The target is a bacterial protein containing a TNase-like domain. Its binding site combined a helical face (including R56, E57, V60 and L64), strand residues (V8 to I11, and I20) and a loop (N69 to M71).

Target sequence: MYEYRATVDRIVDGDTVDFIVQLGFNISIKIRTRLAGVDTPERGHPDWGSATTLCRELLVEKALANDRNDMSVIIRTSKTGKYGRWIVHIDGVTDKLAERWPYKK

Starting nanobody: EVQLVESGGGLVQAGGSLRLSCAASGSIFGIIDQRWYRQAPGKQRELVASIDEDGDPTYVDSVKGRFTISRDNAENTLYLQMNSLKPEDTAVYYCWDLIQLSGLRGYWGQGTQVTVSS

The predicted pose of the binder on its target:
Amino acid sequence: MYEYRATVDRIVDGDTVDFIVQLGFNISIKIRTRLAGVDTPERGHPDWGSATTLCRELLVEKALANDRNDMSVIIRTSKTGKYGRWIVHIDGVTDKLAERWPYKK
Amino acid sequence: EVQLVESGGGLVQAGGSLRLSCAASGSIFGIIDQRWYRQAPGKQRELVASIDEDGDPTYVDSVKGRFTISRDNAENTLYLQMNSLKPEDTAVYYCWDLIQLSGLRGYWGQGTQVTVSS
């Protein structure tokens, strides 16, 4: 598991975020990630919008706490799971989302 | 390049009113969240009010009922109407816009001073 500085490219929904990940040496990649331990409501569910908004608010809060206007946060990554998705953990974001919408099963 | 310029600050007596404006210029398509923050001397910057892309406002408890956030999409201007001002409202007020362009970026204004005298 590695730590990277990453900027938010787009918030897809409450548990899925596209990041631009800094690899060093002026190299970056775009990846779609799943937030570790979080399973927010799907599109069409009444709470989809509020879950997506909470994810955005937590990412903003995290970035601004570090005085980052570029929406930059530290992500910890692993590539596990059935579909080979990148799973990310973000201190103060994924833990708070999981309090409300924990991944079950 | 996005630039945000606040105006409307100044000195006002307790119980008075001020209206802050934040004019946005540059590549402003894709604004999804707009906020007012304030920072009093010796304190951390704090959220005051926000308005989302649907126009739904949110306020911190200390200003609820006294402050109103609004925007004029035709003029690309965010407003904060501040009524029943108290000395505790004295701070530098900043606007902040969250904009989805090729990536997600936050932009700060330069700030405007509000001073409420007793």

Numbering is sequential along each chain, with no antibody scheme. All structures and binding outcomes here were computed, and none was measured.

The nanobody initially relied mostly on CDR3. Its W96, L98 and L104 covered nonpolar target surface, while the backbones of its L104 and G106 hydrogen-bonded to target V8 and N69, respectively. This was the first working design. All mutations below are in the binder.

In the first trial, Q100R, L101Q and L104W in CDR3 yielded a binder predicted to grip the target more firmly. Tryptophan kept leucine's contacts with target V8, I11 and M71 and also reached R56, L59 and V60, plausibly filling the nonpolar patch better. Binder R100 retained the hydrogen bond to target D9's backbone, and Q101 made no lasting contact. The mutations could not be credited separately, and all were carried forward.

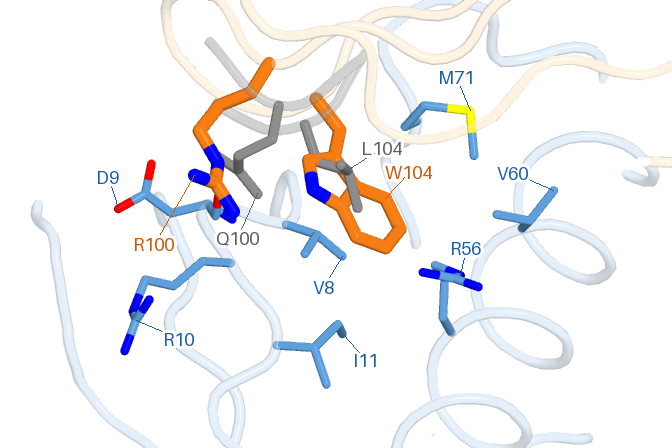
L104W and Q100R near target V8, D9, V60 and M71, with old side chains gray, new ones orange and target residues blue. Here and below, any dashes link polar atoms that lie close in one sampled model; the text counts only contacts that most of the models share.

The binder with W104Y and R105E was predicted to underperform the working design badly, and could not be placed reliably. Tyrosine may have brought a hydroxyl into the nonpolar patch, or glutamate may have repelled target D70, which arginine had only brushed.

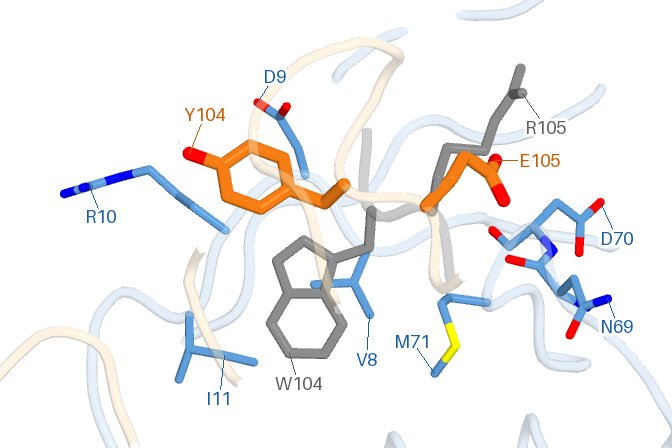
W104Y and R105E overlaid on the earlier pose, near target V8, I11 and D70.

Given D52E in CDR2 and R105F, the nanobody was expected to bind less readily. Glutamate turned a marginal contact with target R56 into a salt bridge, and phenylalanine settled against target N69 and D70. These added contacts did not explain the decline.

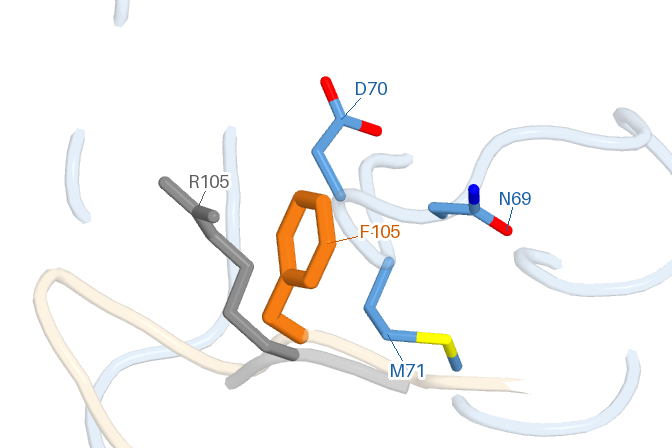
R105F beside target N69, D70 and M71.

R100Y with G106I was a large loss for predicted binding. Tyrosine gave up the hydrogen bond to target D9. Isoleucine kept the backbone bond to target N69 and leaned on N69 and M71, while binder W96 lost M71, suggesting crowding.

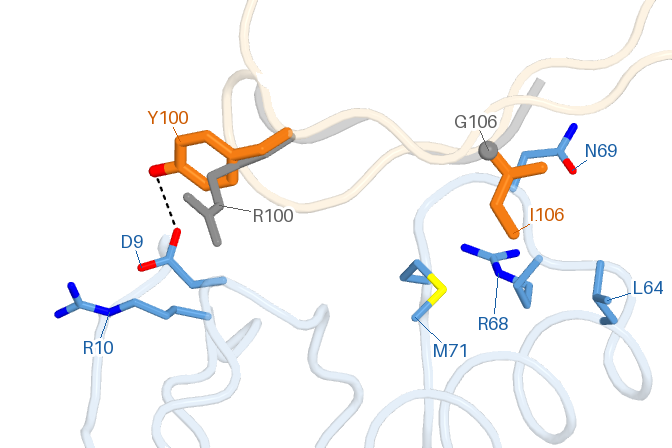
G106I and R100Y near target D9, N69 and M71.

A binder carrying R35N in CDR1 and E53I in CDR2 fell far short of the working design in modelled binding, with no dependable placement. Binder E53 had made no lasting contact, but R35 had paired with target E57 and rested on V60. Losing that long, positive side chain seemed the likelier cause.

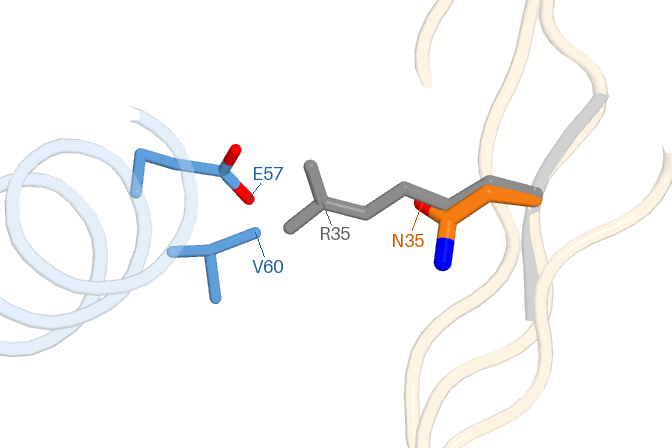
R35N overlaid on the earlier pose, near target E57 and V60.

Predicted affinity after W96M, G103K and W104K was sharply reduced, and the binder's position was uncertain. Both tryptophans had covered target V60 and M71, and binder G103 had skimmed the strands. Lysine at 104 would put a charge against nonpolar surface, probably at considerable cost.

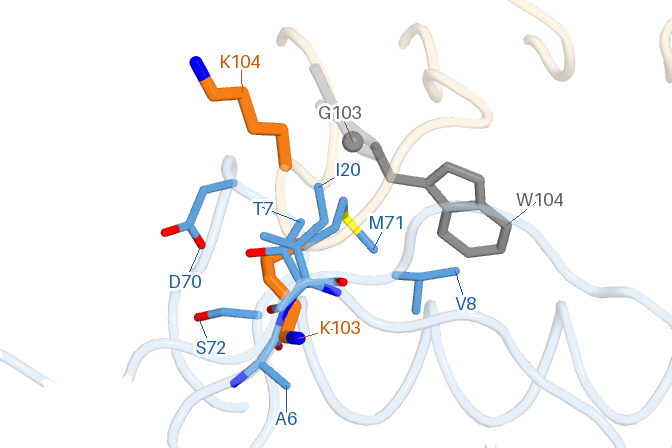
W104K and G103K overlaid on the earlier pose, near target V8, I20 and M71.

R35F and R105Q produced a much weaker predicted grip. Phenylalanine still touched target V60 but could not replace arginine's salt bridge to E57, and binder R100 lost its bond to target D9. New links from binder Q105 to target N69 and binder D33 to target R56 apparently did not compensate.

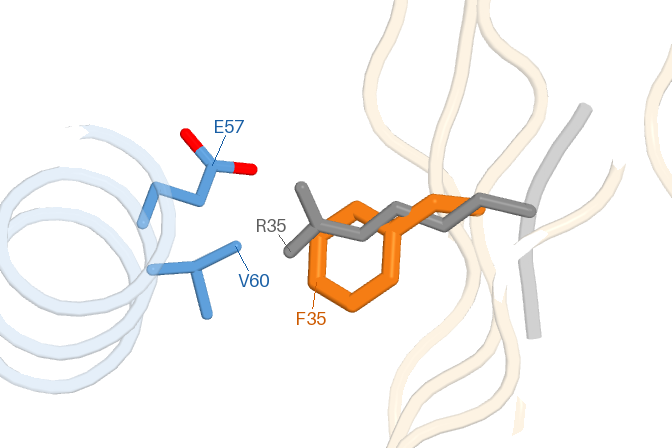
R35F beside target E57 and V60.

The variant with I32N in CDR1 and D52F bound far worse than the working design in the prediction, and no trustworthy complex emerged. Both original residues had merely grazed target R56, so the contacts left this result unexplained.

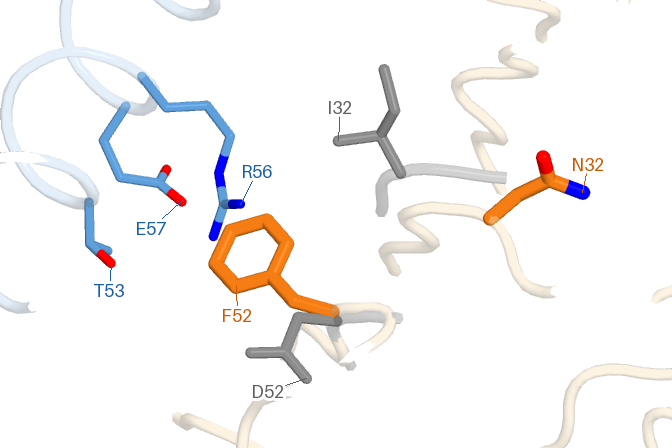
D52F and I32N overlaid on the earlier pose, near target T53, R56 and E57.

With D33E in CDR1 and G106N, the nanobody was predicted to bind more readily. Aspartate had sat near the like-charged target E57, whereas the longer glutamate formed a salt bridge with target R56, plausibly exchanging repulsion for attraction. Asparagine lay against target M71, although glycine's backbone bond to N69 was lost. Both mutations joined the working design, in which binder R100 now also formed a salt bridge with target D9.

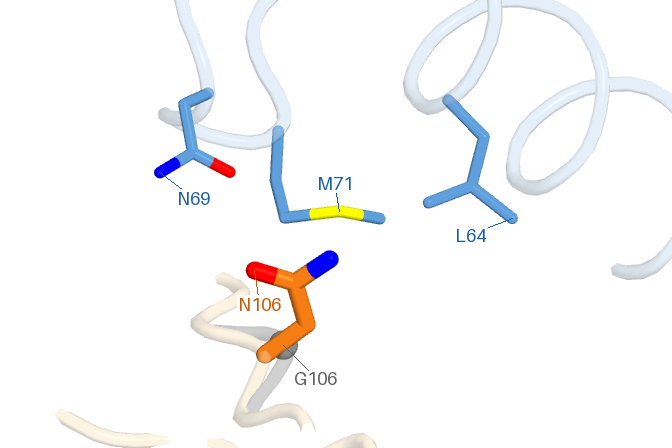
G106N beside target L64, N69 and M71.

R100H with S102I in CDR3 was a loss for computed binding. Histidine hydrogen-bonded to target D9 but, being mostly neutral, lacked arginine's salt bridge. Isoleucine, like serine, only brushed target I20, so the lost charge pair was a reasonable suspect.

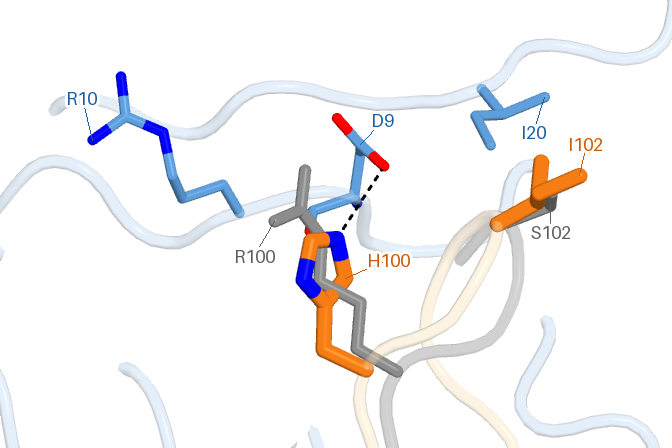
R100H and S102I near target D9, R10 and I20.

A binder carrying E33T and W104L was predicted to trail the working design by a wide margin. Threonine reduced the salt bridge with target R56 to a hydrogen bond. Leucine kept target V8 and M71 but let go of I11, R56, L59 and V60, consistent with an underfilled patch. Binder R100 also lost its salt bridge.

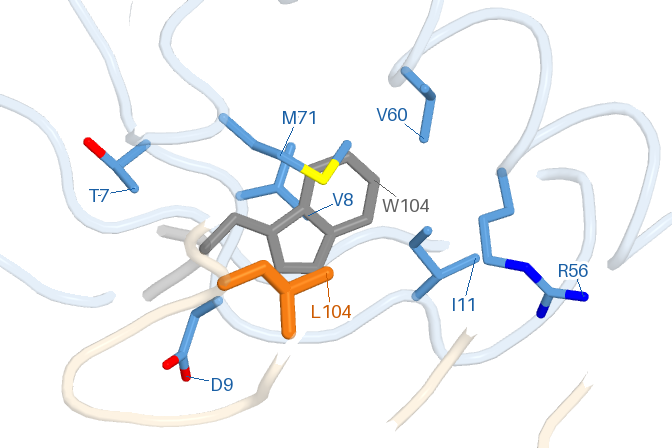
W104L among target V8, I11, V60 and M71.

Modelled affinity after T58K in CDR2 and S102G was improved. Threonine had made no lasting contact, while lysine reached target E57 to form a salt bridge. Glycine stayed at the fringe of target I20, as serine had. The new charge pair offered the simplest explanation, though it was not tested alone. Both mutations entered the working design.

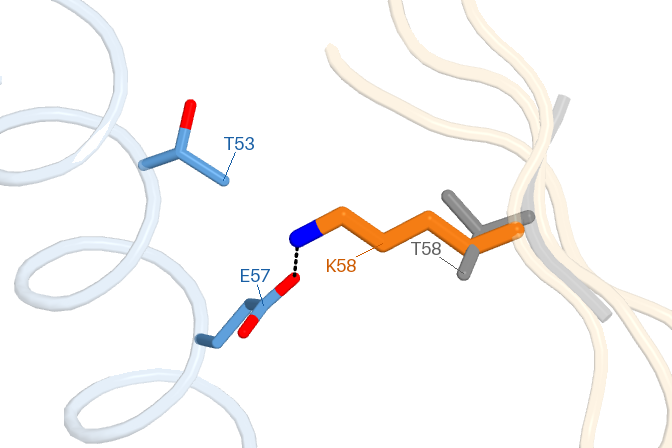
T58K near target T53 and E57.

I32L, R35Y and N106S gave a binder expected to grip far less firmly, with no reliable docking position. Binder N106 had rested on target M71, but I32 and R35 by now touched the helix only lightly. Removing positive charge near the acidic helix may still have mattered.

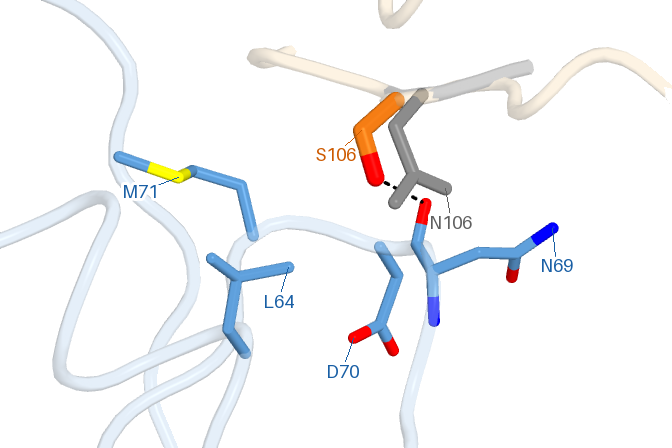
N106S overlaid on the earlier pose, near target L64, N69 and M71.

The binder with I32Y and W96L underperformed the working design in the prediction. Tyrosine gained contact with target R56, but leucine kept only L64 of the target surface that tryptophan had covered, probably being too small to span V60 and M71. Binder R35 picked up salt bridges to target E57 and E61 as binder K58 lost its own.

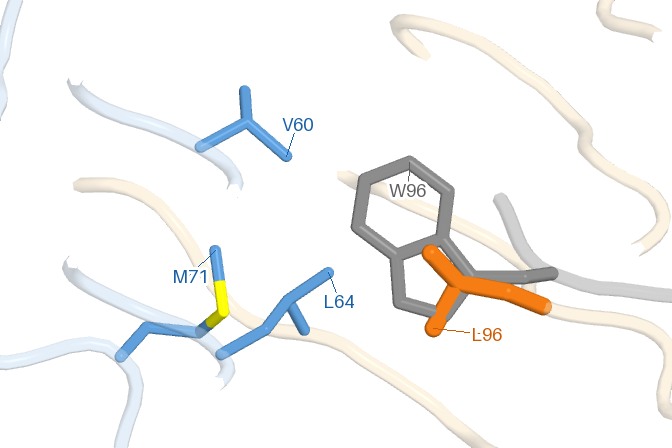
W96L beside target V60, L64 and M71.

After R100N and W104F, the nanobody was computed to bind less readily. Asparagine kept the bond to target D9's backbone but not the salt bridge. Phenylalanine preserved much of tryptophan's footprint yet missed target L59 and M71, suggesting that aromatic character alone was insufficient.

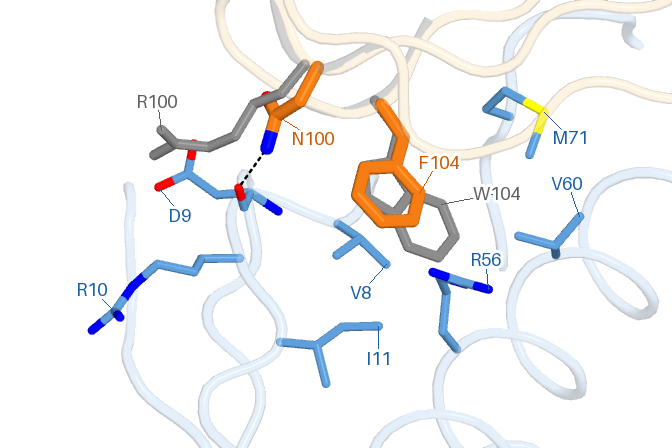
W104F and R100N near target V8, D9, V60 and M71.

R100H with N106M was a heavy loss for predicted binding. Histidine again replaced the salt bridge to target D9 with a hydrogen bond. Methionine spread beyond target M71 to L64 and N69. The drop exceeded that of the earlier R100H trial, hinting that bulk at 106 was unwelcome, although the working design had also changed.

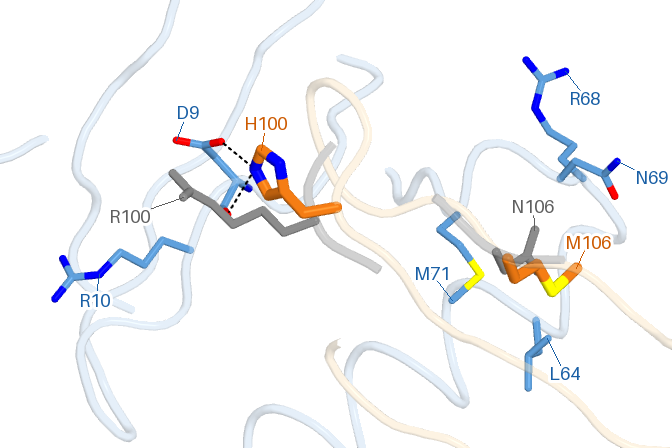
N106M and R100H near target D9, L64, N69 and M71.

A variant carrying R35Y, W96L and G102F lagged far behind the working design in modelled binding. Tyrosine leaned on target V60 and phenylalanine on I20, while leucine again lost V60 and M71. The added rings apparently could not make up for removing the tryptophan and arginine.

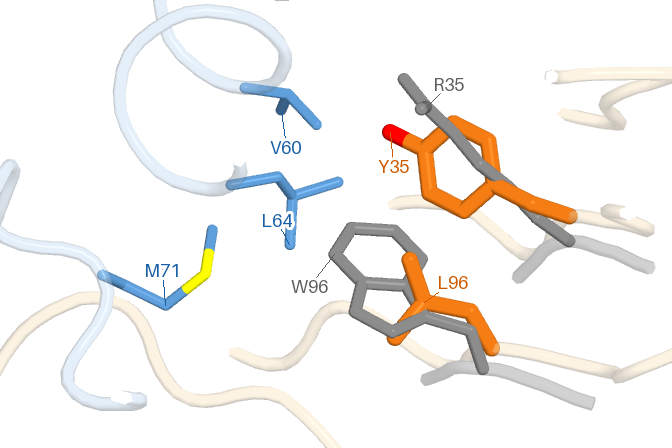
W96L and R35Y near target V60, L64 and M71.

The best design overall came from the T58K and S102G trial and also carried D33E, Q100R, L101Q, L104W and G106N. It was predicted to bind far better than the starting nanobody, with a confidently modelled interface.

Final nanobody: EVQLVESGGGLVQAGGSLRLSCAASGSIFGIIEQRWYRQAPGKQRELVASIDEDGDPKYVDSVKGRFTISRDNAENTLYLQMNSLKPEDTAVYYCWDLIRQGGWRNYWGQGTQVTVSS

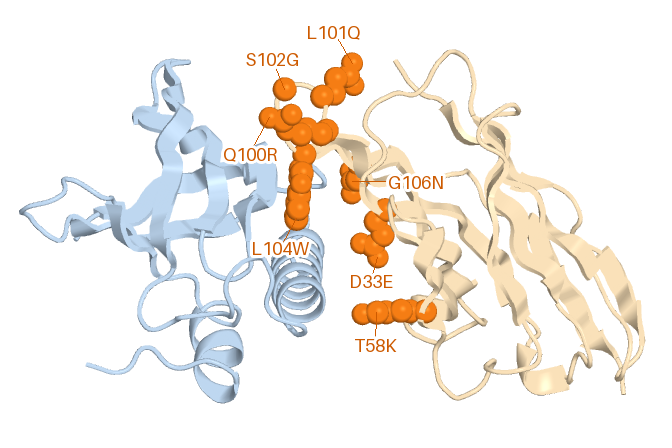
The final complex, with the target pale blue, the binder pale orange and side chains that differ from the start as orange spheres.

Because mutations always came in groups, preferences at single positions remained inferences. The predictions favored a large aromatic core: binder W104 across target V8, I11, L59, V60 and M71, with its backbone bonded to V8, and binder W96 over target V60, L64 and M71. Around that core they favored long, complementary charges, with binder E33 paired to target R56, K58 to target E57 and R100 to target D9. Binder L98 and a modest asparagine at 106 added contact with target M71.

The predictions argued against shrinking either tryptophan, removing the charge at 100, or placing bulky nonpolar residues at 102 or 106. They also favored keeping binder R35 despite its light final contacts, since every variant that replaced it fared much worse.